Designing a minibinder for a bacterial RutC family protein

The surface this binder covers is a largely polar stretch of helices and neighboring loops on a bacterial RutC family protein encoded in the leuC 5' region. The binder has 79 residues and three helices. All structures and binding outcomes here are predicted, not measured.

Target sequence: MSKKVVSTTTAPKALGPYSQAILNDNTLYISGQIGIDPETDEFAGATTAEQAHQIFDNIDNILHEAEFSRNDIVKAALFFDDIADFALVNDIYAQYFDTTSVEEFPARSAVQVAALPKNAKLEIEITAMK

Starting binder: QSIADYENDVYFRAYDELRAEVRAEGDEGGERELARAFARFKRANRPLRFLASGSEARRLVEERARDFVAEFRRRRRAR

The two are predicted to dock like this:
């Protein structure tokens, strides 16, 4: 058995039938993150930019708990309430991965969805591998 | 090493140092208190992309982390 639940109080609690993240051997599956501040359990802000920054903070906290780094991220799925925010979020995304060369960006999907949990503006799902 | 990567390493090193102290003291709820303080710290200290470059940015990141550690320790002693 090599499957392990990864959980940290520095990211939003899993408030449903899911884990914050699962580590299976050398692969970390992080549940889709929305811009909820784990301190208040409310959105960090109303704007997509504020939510994006909080999402990446939540991801960093989960990565750290699992002893992973941004360089281990191999896939990112971006779910937009409004795809018009793509350019804005893409800039924040690029800055987040400034820790690696351009050729080491994760594989990525970006789509607009009909709705996100809690009327979030953005959700990001991360897969990392060592 | 980019400034963003350096910042992340320094901040989490500070967090881990405080977490070890909290765990060693056996303080129930101390880890939750630390998690809240760390979240506030990171929110107040968003990345320094355009504020400084090179050694100046690294020095500021280190200073921020030192201030965070000192403030958290001070608040715990005052409790």
């Amino acid at each position: 058995m090599s499957k392990k639940v990864v959980s940290t109080t520095t990211a939003p609690k899993a408030l449903g039938p899911y884990s914050q993240a699962i580590l299976n051997d050398n692969t970390l599956y992080i549940s889709g993150q929305i811009g909820i501040d784990p301190e208040t359990d409310e959105f960090a802000g109303a704007t997509t930019a504020e939510q994006a920054h909080q999402i990446f903070d939540n991801i960093d906290n989960i990565l750290h708990e699992a002893e992973f780094s941004r360089n281990d991220i191999v896939k990112a799925a971006l779910f937009f309430d409004d795809i018009a925010d793509f350019a804005l979020v893409n800039d924040i995304y690029a800055q987040y991965f400034d820790t690696t060369s351009v050729e080491e960006f994760p594989a990525r999907s970006a789509v607009q969805v009909a709705a996100l949990p809690k009327n979030a503006k953005l959700e990001i799902e991360i897969t990392a591998m060592k | 090493q980019s400034i963003a990567d350096y910042e992340n390493d320094v901040y989490f090193r500070a967090y881990d140092e405080l977490r070890a102290e909290v765990r060693a003291e056996g303080d129930e709820g101390g880890e939750r208190e630390l998690a809240r303080a760390f979240a506030r710290f990171k929110r107040a200290n968003r990345p320094l992309r355009f504020l400084a470059s090179g050694s100046e940015a690294r020095r500021l990141v280190e200073e921020r982390a030192r201030d965070f550690v000192a403030e958290f320790r001070r608040r715990r002693r005052a409790r």

Each step makes swaps in the best design so far, initially the starting binder. Swapped residues belong to the binder, and the partners they touch belong to the target.

Step 1. How does A4M/F12G/R32K fare? In helix 1, Ala4 grazes the target's Arg70 and Gln95, while Phe12 rests on Asp60, Asn61 and His64. Arg32, in helix 2, has no lasting partner.

Result: It is predicted to fare worse, with no reliable placement on the target. Glycine removes a broad contact and can loosen a helix, though the other swaps may contribute.

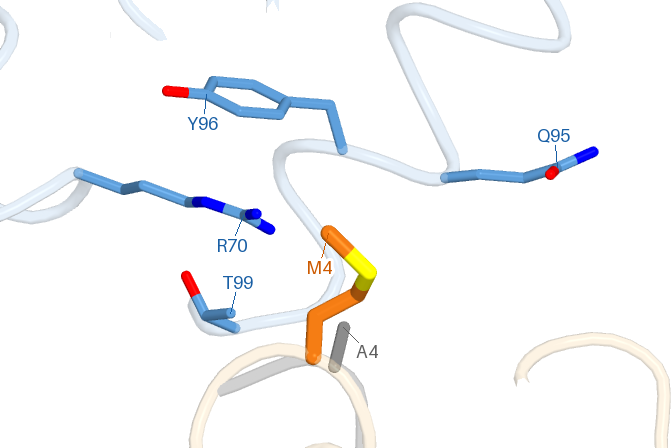
A4M is overlaid on the earlier pose near Arg70 and Gln95, with the old side chain gray, the new one orange and target residues blue. The close-ups each come from a single predicted structure, whose polar contacts are dashed; the text counts only contacts that most of the models share.

Step 2. Is F12I/R40K/R49F a better binder? Phe12 lies on the target helix bearing His64. In helix 2, Arg40 forms a salt bridge with Glu39, and Arg49 leans on Gln95.

Result: No, it is predicted to be poorer, and its position is uncertain. Three contacting residues change together, so none can be singled out.

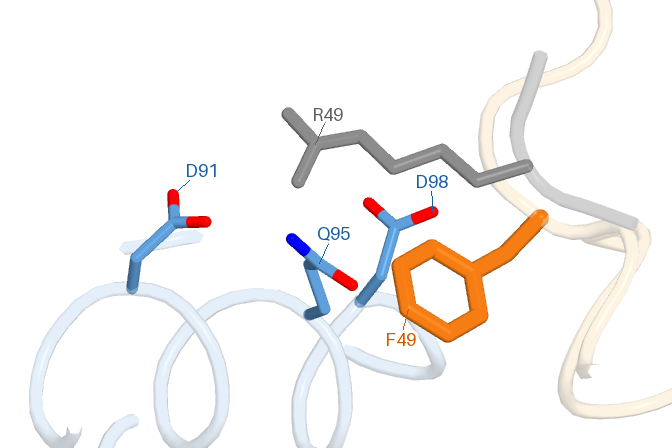
R49F is overlaid on the earlier pose near Asp91, Gln95 and Asp98.

Step 3. How does A35S/K42M/R46K compare in affinity? Along helix 2, Ala35 meets the target's Thr9 and Thr10, Lys42 touches Asp57 and hydrogen-bonds to Asn61, and Arg46 rests on His53.

Result: Its predicted affinity falls short, and no clear pose emerges. Methionine cannot donate lysine's hydrogen bond, which is one possible cost.

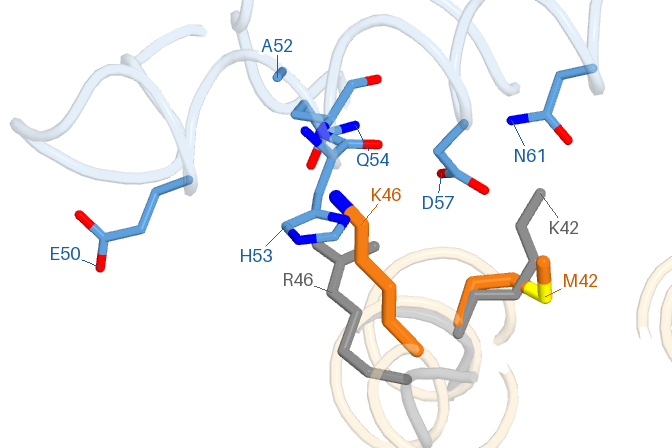
R46K and K42M are overlaid on the earlier pose near His53, Asp57 and Asn61.

Step 4. How does D5N/K42I/R46E fare? Asp5, in helix 1, has no regular partner, while Lys42 meets the target's Asp57 and Asn61, and Arg46 meets His53.

Result: It fares worse in the prediction, without a dependable binding position. Removing two positive charges and adding a negative one probably suits this acidic surface poorly.

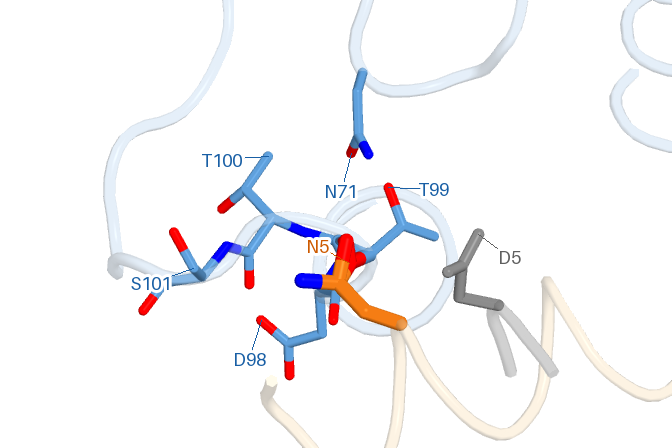
D5N is shown near Asp98, Thr99 and Ser101.

Step 5. Is A4Y/N8D/R19K a better binder? In helix 1, Ala4 brushes the target's Arg70 and Gln95, Asn8 brushes Asp60 and Arg70, and Arg19 forms a salt bridge with Glu65.

Result: No, it is modelled as poorer and cannot be placed with confidence. The new aspartate might repel the target's Asp60, or tyrosine might crowd the interface.

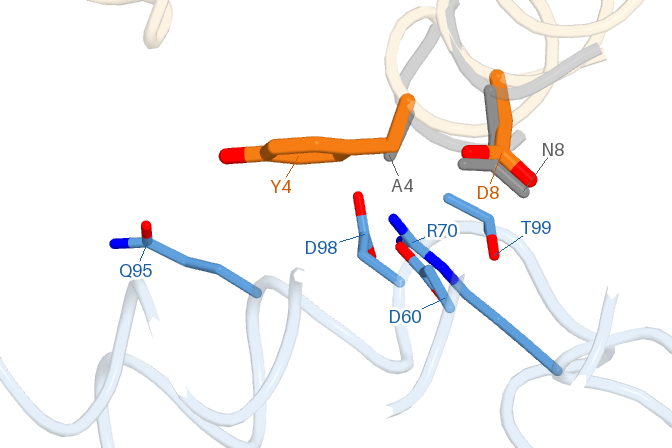
A4Y and N8D are shown near Asp60, Arg70 and Gln95.

Step 6. How does R40K/R43F/R49L compare in affinity? In helix 2, Arg40 pairs with the target's Glu39, Arg43 with both Asp37 and Glu39, and Arg49 touches Gln95.

Result: Its expected affinity is lower, and the pose is unresolved. Phenylalanine cannot form salt bridges, a plausible cost among the three swaps.

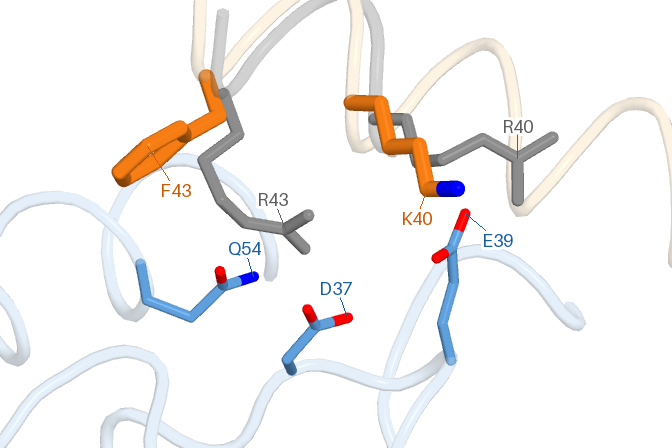
R43F and R40K are shown near Asp37, Glu39 and Gln54.

Step 7. How does Y15R fare? Tyr15, in helix 1, lies against Thr10 in a target loop.

Result: It is predicted to fare worse, with no trustworthy pose. This single swap suggests that a flat ring covers the threonine better than a flexible, charged chain does.

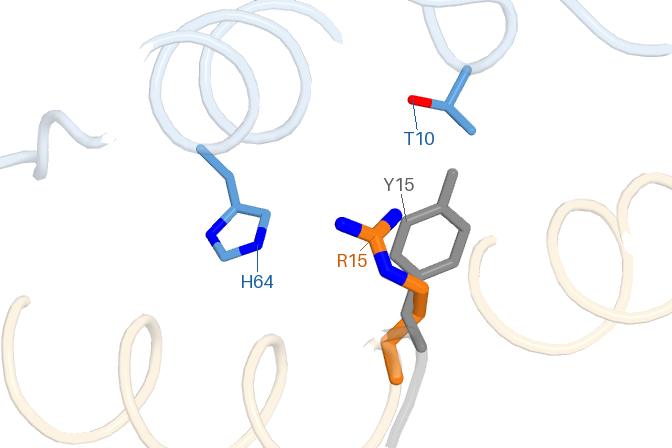
Y15R is shown near Thr10 and His64.

Step 8. Is R36G/R40Y/R49E a better binder? Arg36 and Arg40 both lean on the target's Glu39, Arg40 also pairing with its charge, while Arg49 touches Gln95.

Result: No, the prediction makes it poorer and leaves its placement in doubt. Losing three arginines likely reduces attraction to the acidic surface. The starting binder remains the best design so far.

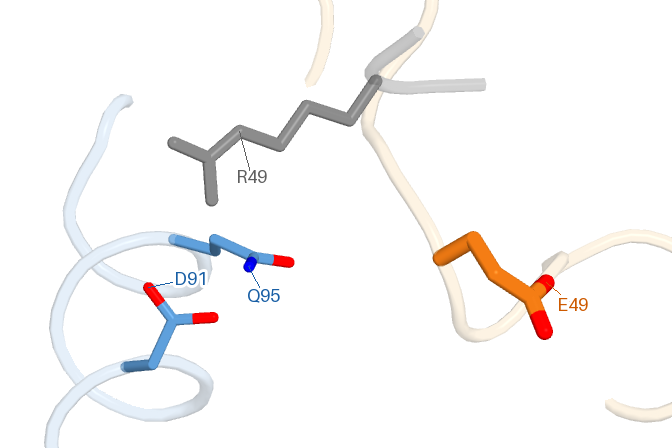
R49E is overlaid on the earlier pose near Asp91 and Gln95.

Step 9. How does I3M/A39V/F50Y compare in affinity? Ile3, in helix 1, and Phe50, in helix 2, have no lasting partners. Ala39, also in helix 2, just reaches the target's Asp37.

Result: It is predicted to outperform the starting binder by a wide margin, and all three swaps are kept. Val39 nestles against the target's Thr10 and Pro38, and Tyr50 hydrogen-bonds to Gln95. Met3 makes no regular contact, and the binder's Lys42 stops resting on Asp57. Valine's extra nonpolar bulk and tyrosine's hydroxyl may both help, but neither is tested alone.

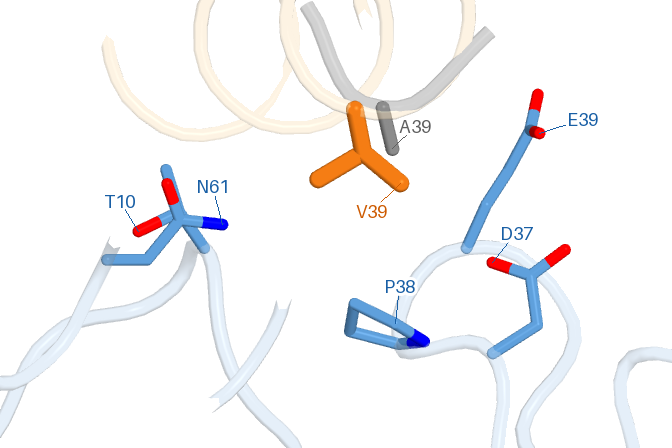
A39V is shown near Thr10, Asp37 and Pro38.

Step 10. How does F12H fare? Phe12 spans the target's Asp60, Asn61 and His64.

Result: It is predicted to fare worse than the step 9 design. His12 still touches Asn61 and His64 but loses Asp60, while the binder's Asp16 gains contact with His64. In this setting, the smaller ring seems to cover the site less fully.

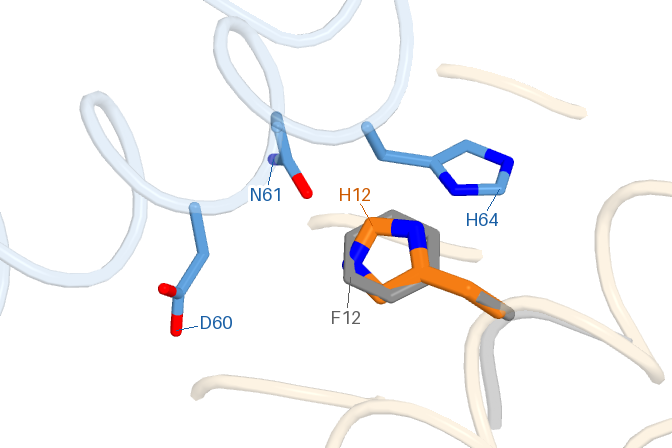
F12H is shown near Asp60, Asn61 and His64.

Step 11. Is R43D a better binder? Arg43 forms salt bridges with the target's Asp37 and Glu39.

Result: No, it is predicted to be much poorer. Both bridges vanish, and the new aspartate sits close to Asp37. Replacing attraction with repulsion is the likely cause.

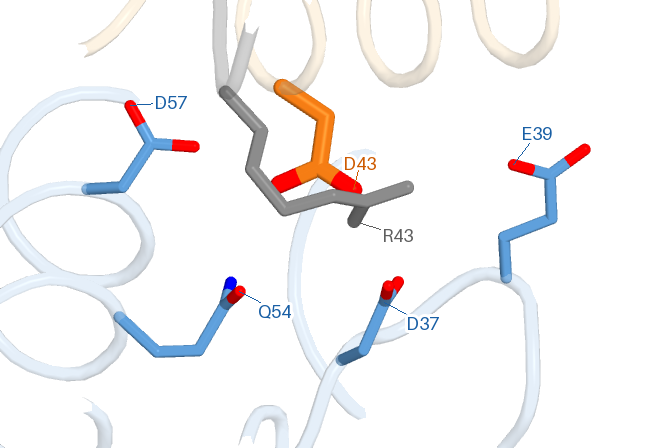
R43D is shown near Asp37 and Glu39.

Step 12. How does N8Y compare in affinity? Asn8 now hydrogen-bonds to the target's Asp60.

Result: Its computed affinity falls short. Tyr8 rests on Asp60 and hydrogen-bonds to the target's backbone at His64 and Phe68. The binder's Asp5 gains a hydrogen bond to Ser101, but its Arg49 comes near the like-charged Arg70. That repulsion and the lost bond to Asp60 may outweigh the gains.

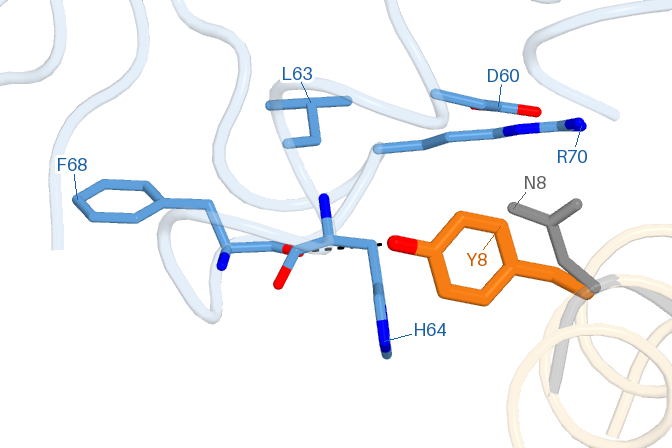
N8Y is shown near Asp60, His64 and Phe68.

Step 13. How does F12Q/D16A/F38G fare? Phe12 covers the target's Asp60, Asn61 and His64, and Asp16 hydrogen-bonds to His64. Phe38, in helix 2, skims Thr10 and Asn61.

Result: It fares far worse in the prediction, with no convincing pose. The swaps strip away two contacts with His64, and glycine may also destabilize helix 2.

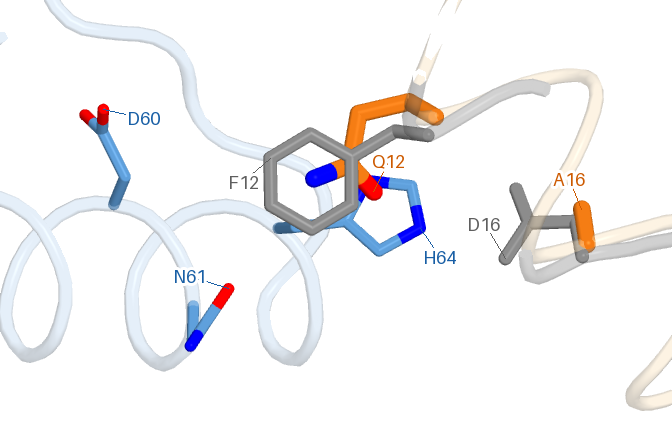
F12Q and D16A are overlaid on the earlier pose near Asp60, Asn61 and His64.

Step 14. Is F12N/V39R/R43K a better binder? Phe12 lies on the target's Asp60, Asn61 and His64, Val39 sits against Thr10 and Pro38, and Arg43 bridges Asp37 and Glu39.

Result: No, it is expected to be far poorer, and no firm placement is found. Losing the ring or forcing arginine into valine's space could each be responsible.

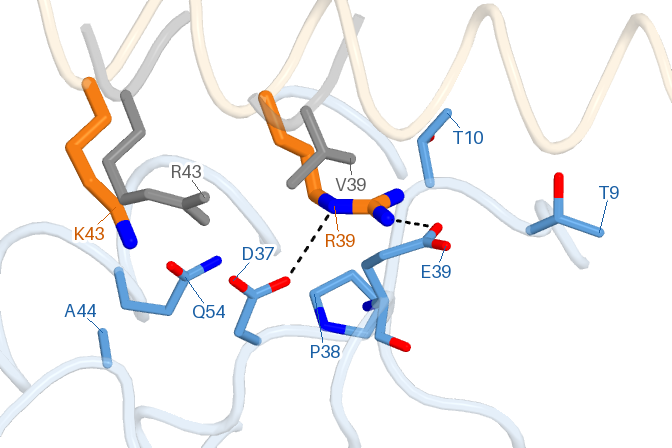
V39R and R43K are shown near Thr10, Asp37, Pro38 and Glu39.

Step 15. How does A4S/K42Q compare in affinity? Ala4 lightly contacts the target's Arg70 and Asp98, and Lys42 hydrogen-bonds to Asn61.

Result: It is predicted to outperform the step 9 design, and both swaps carry forward. Ser4 hydrogen-bonds to Arg70, and Gln42 preserves the bond to Asn61. The binder's Arg46 gains a hydrogen bond to Gln54, while its Ser2 loses contact with Asp98. The added polar contacts may explain the pair's advantage.

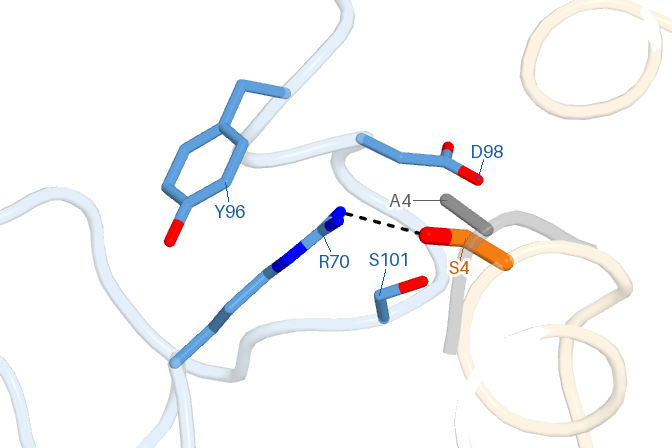
A4S is shown near Arg70 and Asp98.

Step 16. How does D5S/F12H/D67E fare? Asp5 grazes the target's Ser101, Phe12 covers Asp60, Asn61 and His64, and Asp67, in helix 3, has no lasting partner.

Result: It is predicted to fare better, and all three swaps stay. His12 rests on Asp60 and His64 and hydrogen-bonds to Asn61, and the binder's Asn8 settles against Asp60. Ser5 only brushes Arg70, and Glu67 makes no regular contact. Since F12H alone is unfavorable in step 10, histidine's fit may depend on the surrounding swaps, and it cannot take sole credit.

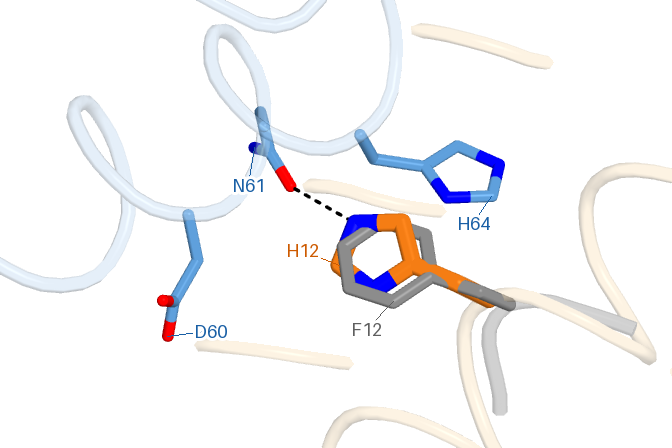
F12H is shown with Asp60, Asn61 and His64.

Step 17. Is Y11F a better binder? Tyr11, in helix 1, has no consistent contact with the target.

Result: Yes, it is predicted to be better, and the swap is kept. Phe11 has no consistent partner either, so the contacts do not explain the gain.

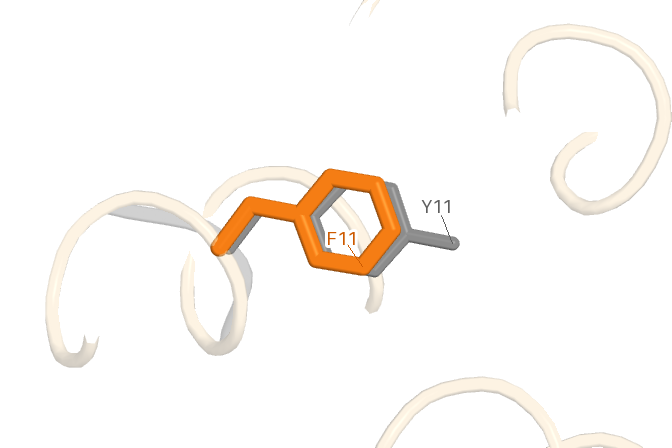
Y11F is shown with no target residue close enough to draw.

Step 18. How does E7N/Y15K compare in affinity? In helix 1, Glu7 has no regular partner, and Tyr15 rests on the target's Thr10.

Result: Its predicted affinity falls far short. Asn7 also lacks a partner, and Lys15 only skims Thr10 and His64. The binder's His12 gains packing against Asn61, but its Arg36 loses a hydrogen bond to the backbone of Glu39. Together with step 7, this points to the lost ring, although E7N may contribute.

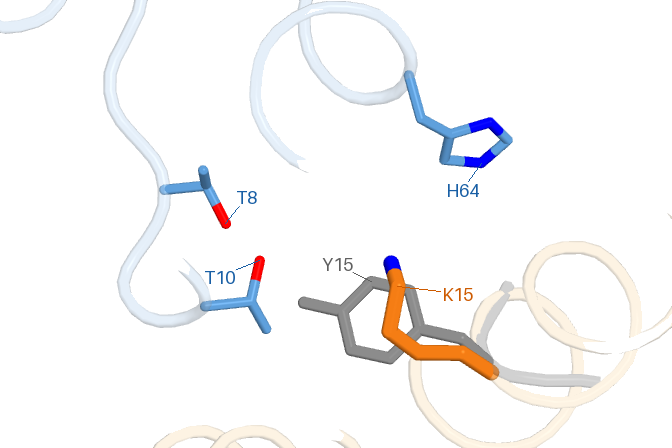
Y15K is shown near Thr8, Thr10 and His64.

The best design overall comes from step 17 and carries I3M/A4S/D5S/Y11F/F12H/A39V/K42Q/F50Y/D67E. It is predicted to bind far better than the starting binder, with a confidently modelled interface.

Final binder: QSMSSYENDVFHRAYDELRAEVRAEGDEGGERELARAFVRFQRANRPLRYLASGSEARRLVEERAREFVAEFRRRRRAR

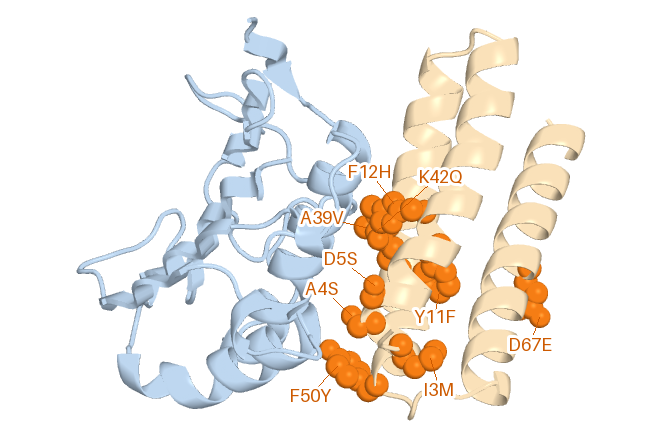
The final complex shows the target in pale blue, the binder in pale orange and the side chains changed from the start as orange spheres.

The predictions favor a binder whose helix 2 presents positive charges to the target's acids: Arg43 to Asp37 and Glu39, Arg40 to Glu39, and Arg46 and Arg49 to Asp57. On helix 1, they favor rings at position 15, over Thr10, and position 12, over Asp60, Asn61 and His64, where histidine's value appears to depend on context. The binder's Asp16 and Arg19 extend this face to His64 and Glu65.

With less certainty, because these swaps come in groups, they favor compact, nonpolar valine at 39 against the target's Thr10 and Pro38. The same caution applies to the hydrogen-bonding side chains: serine at 4 for Arg70, glutamine at 42 for Asn61, and tyrosine at 50, which finally bonds to His53 and rests on Gln95. They disfavor an acid at binder position 43, a flexible positive side chain at 15, bulky tyrosine at 8, and designs that give up the ring at 12.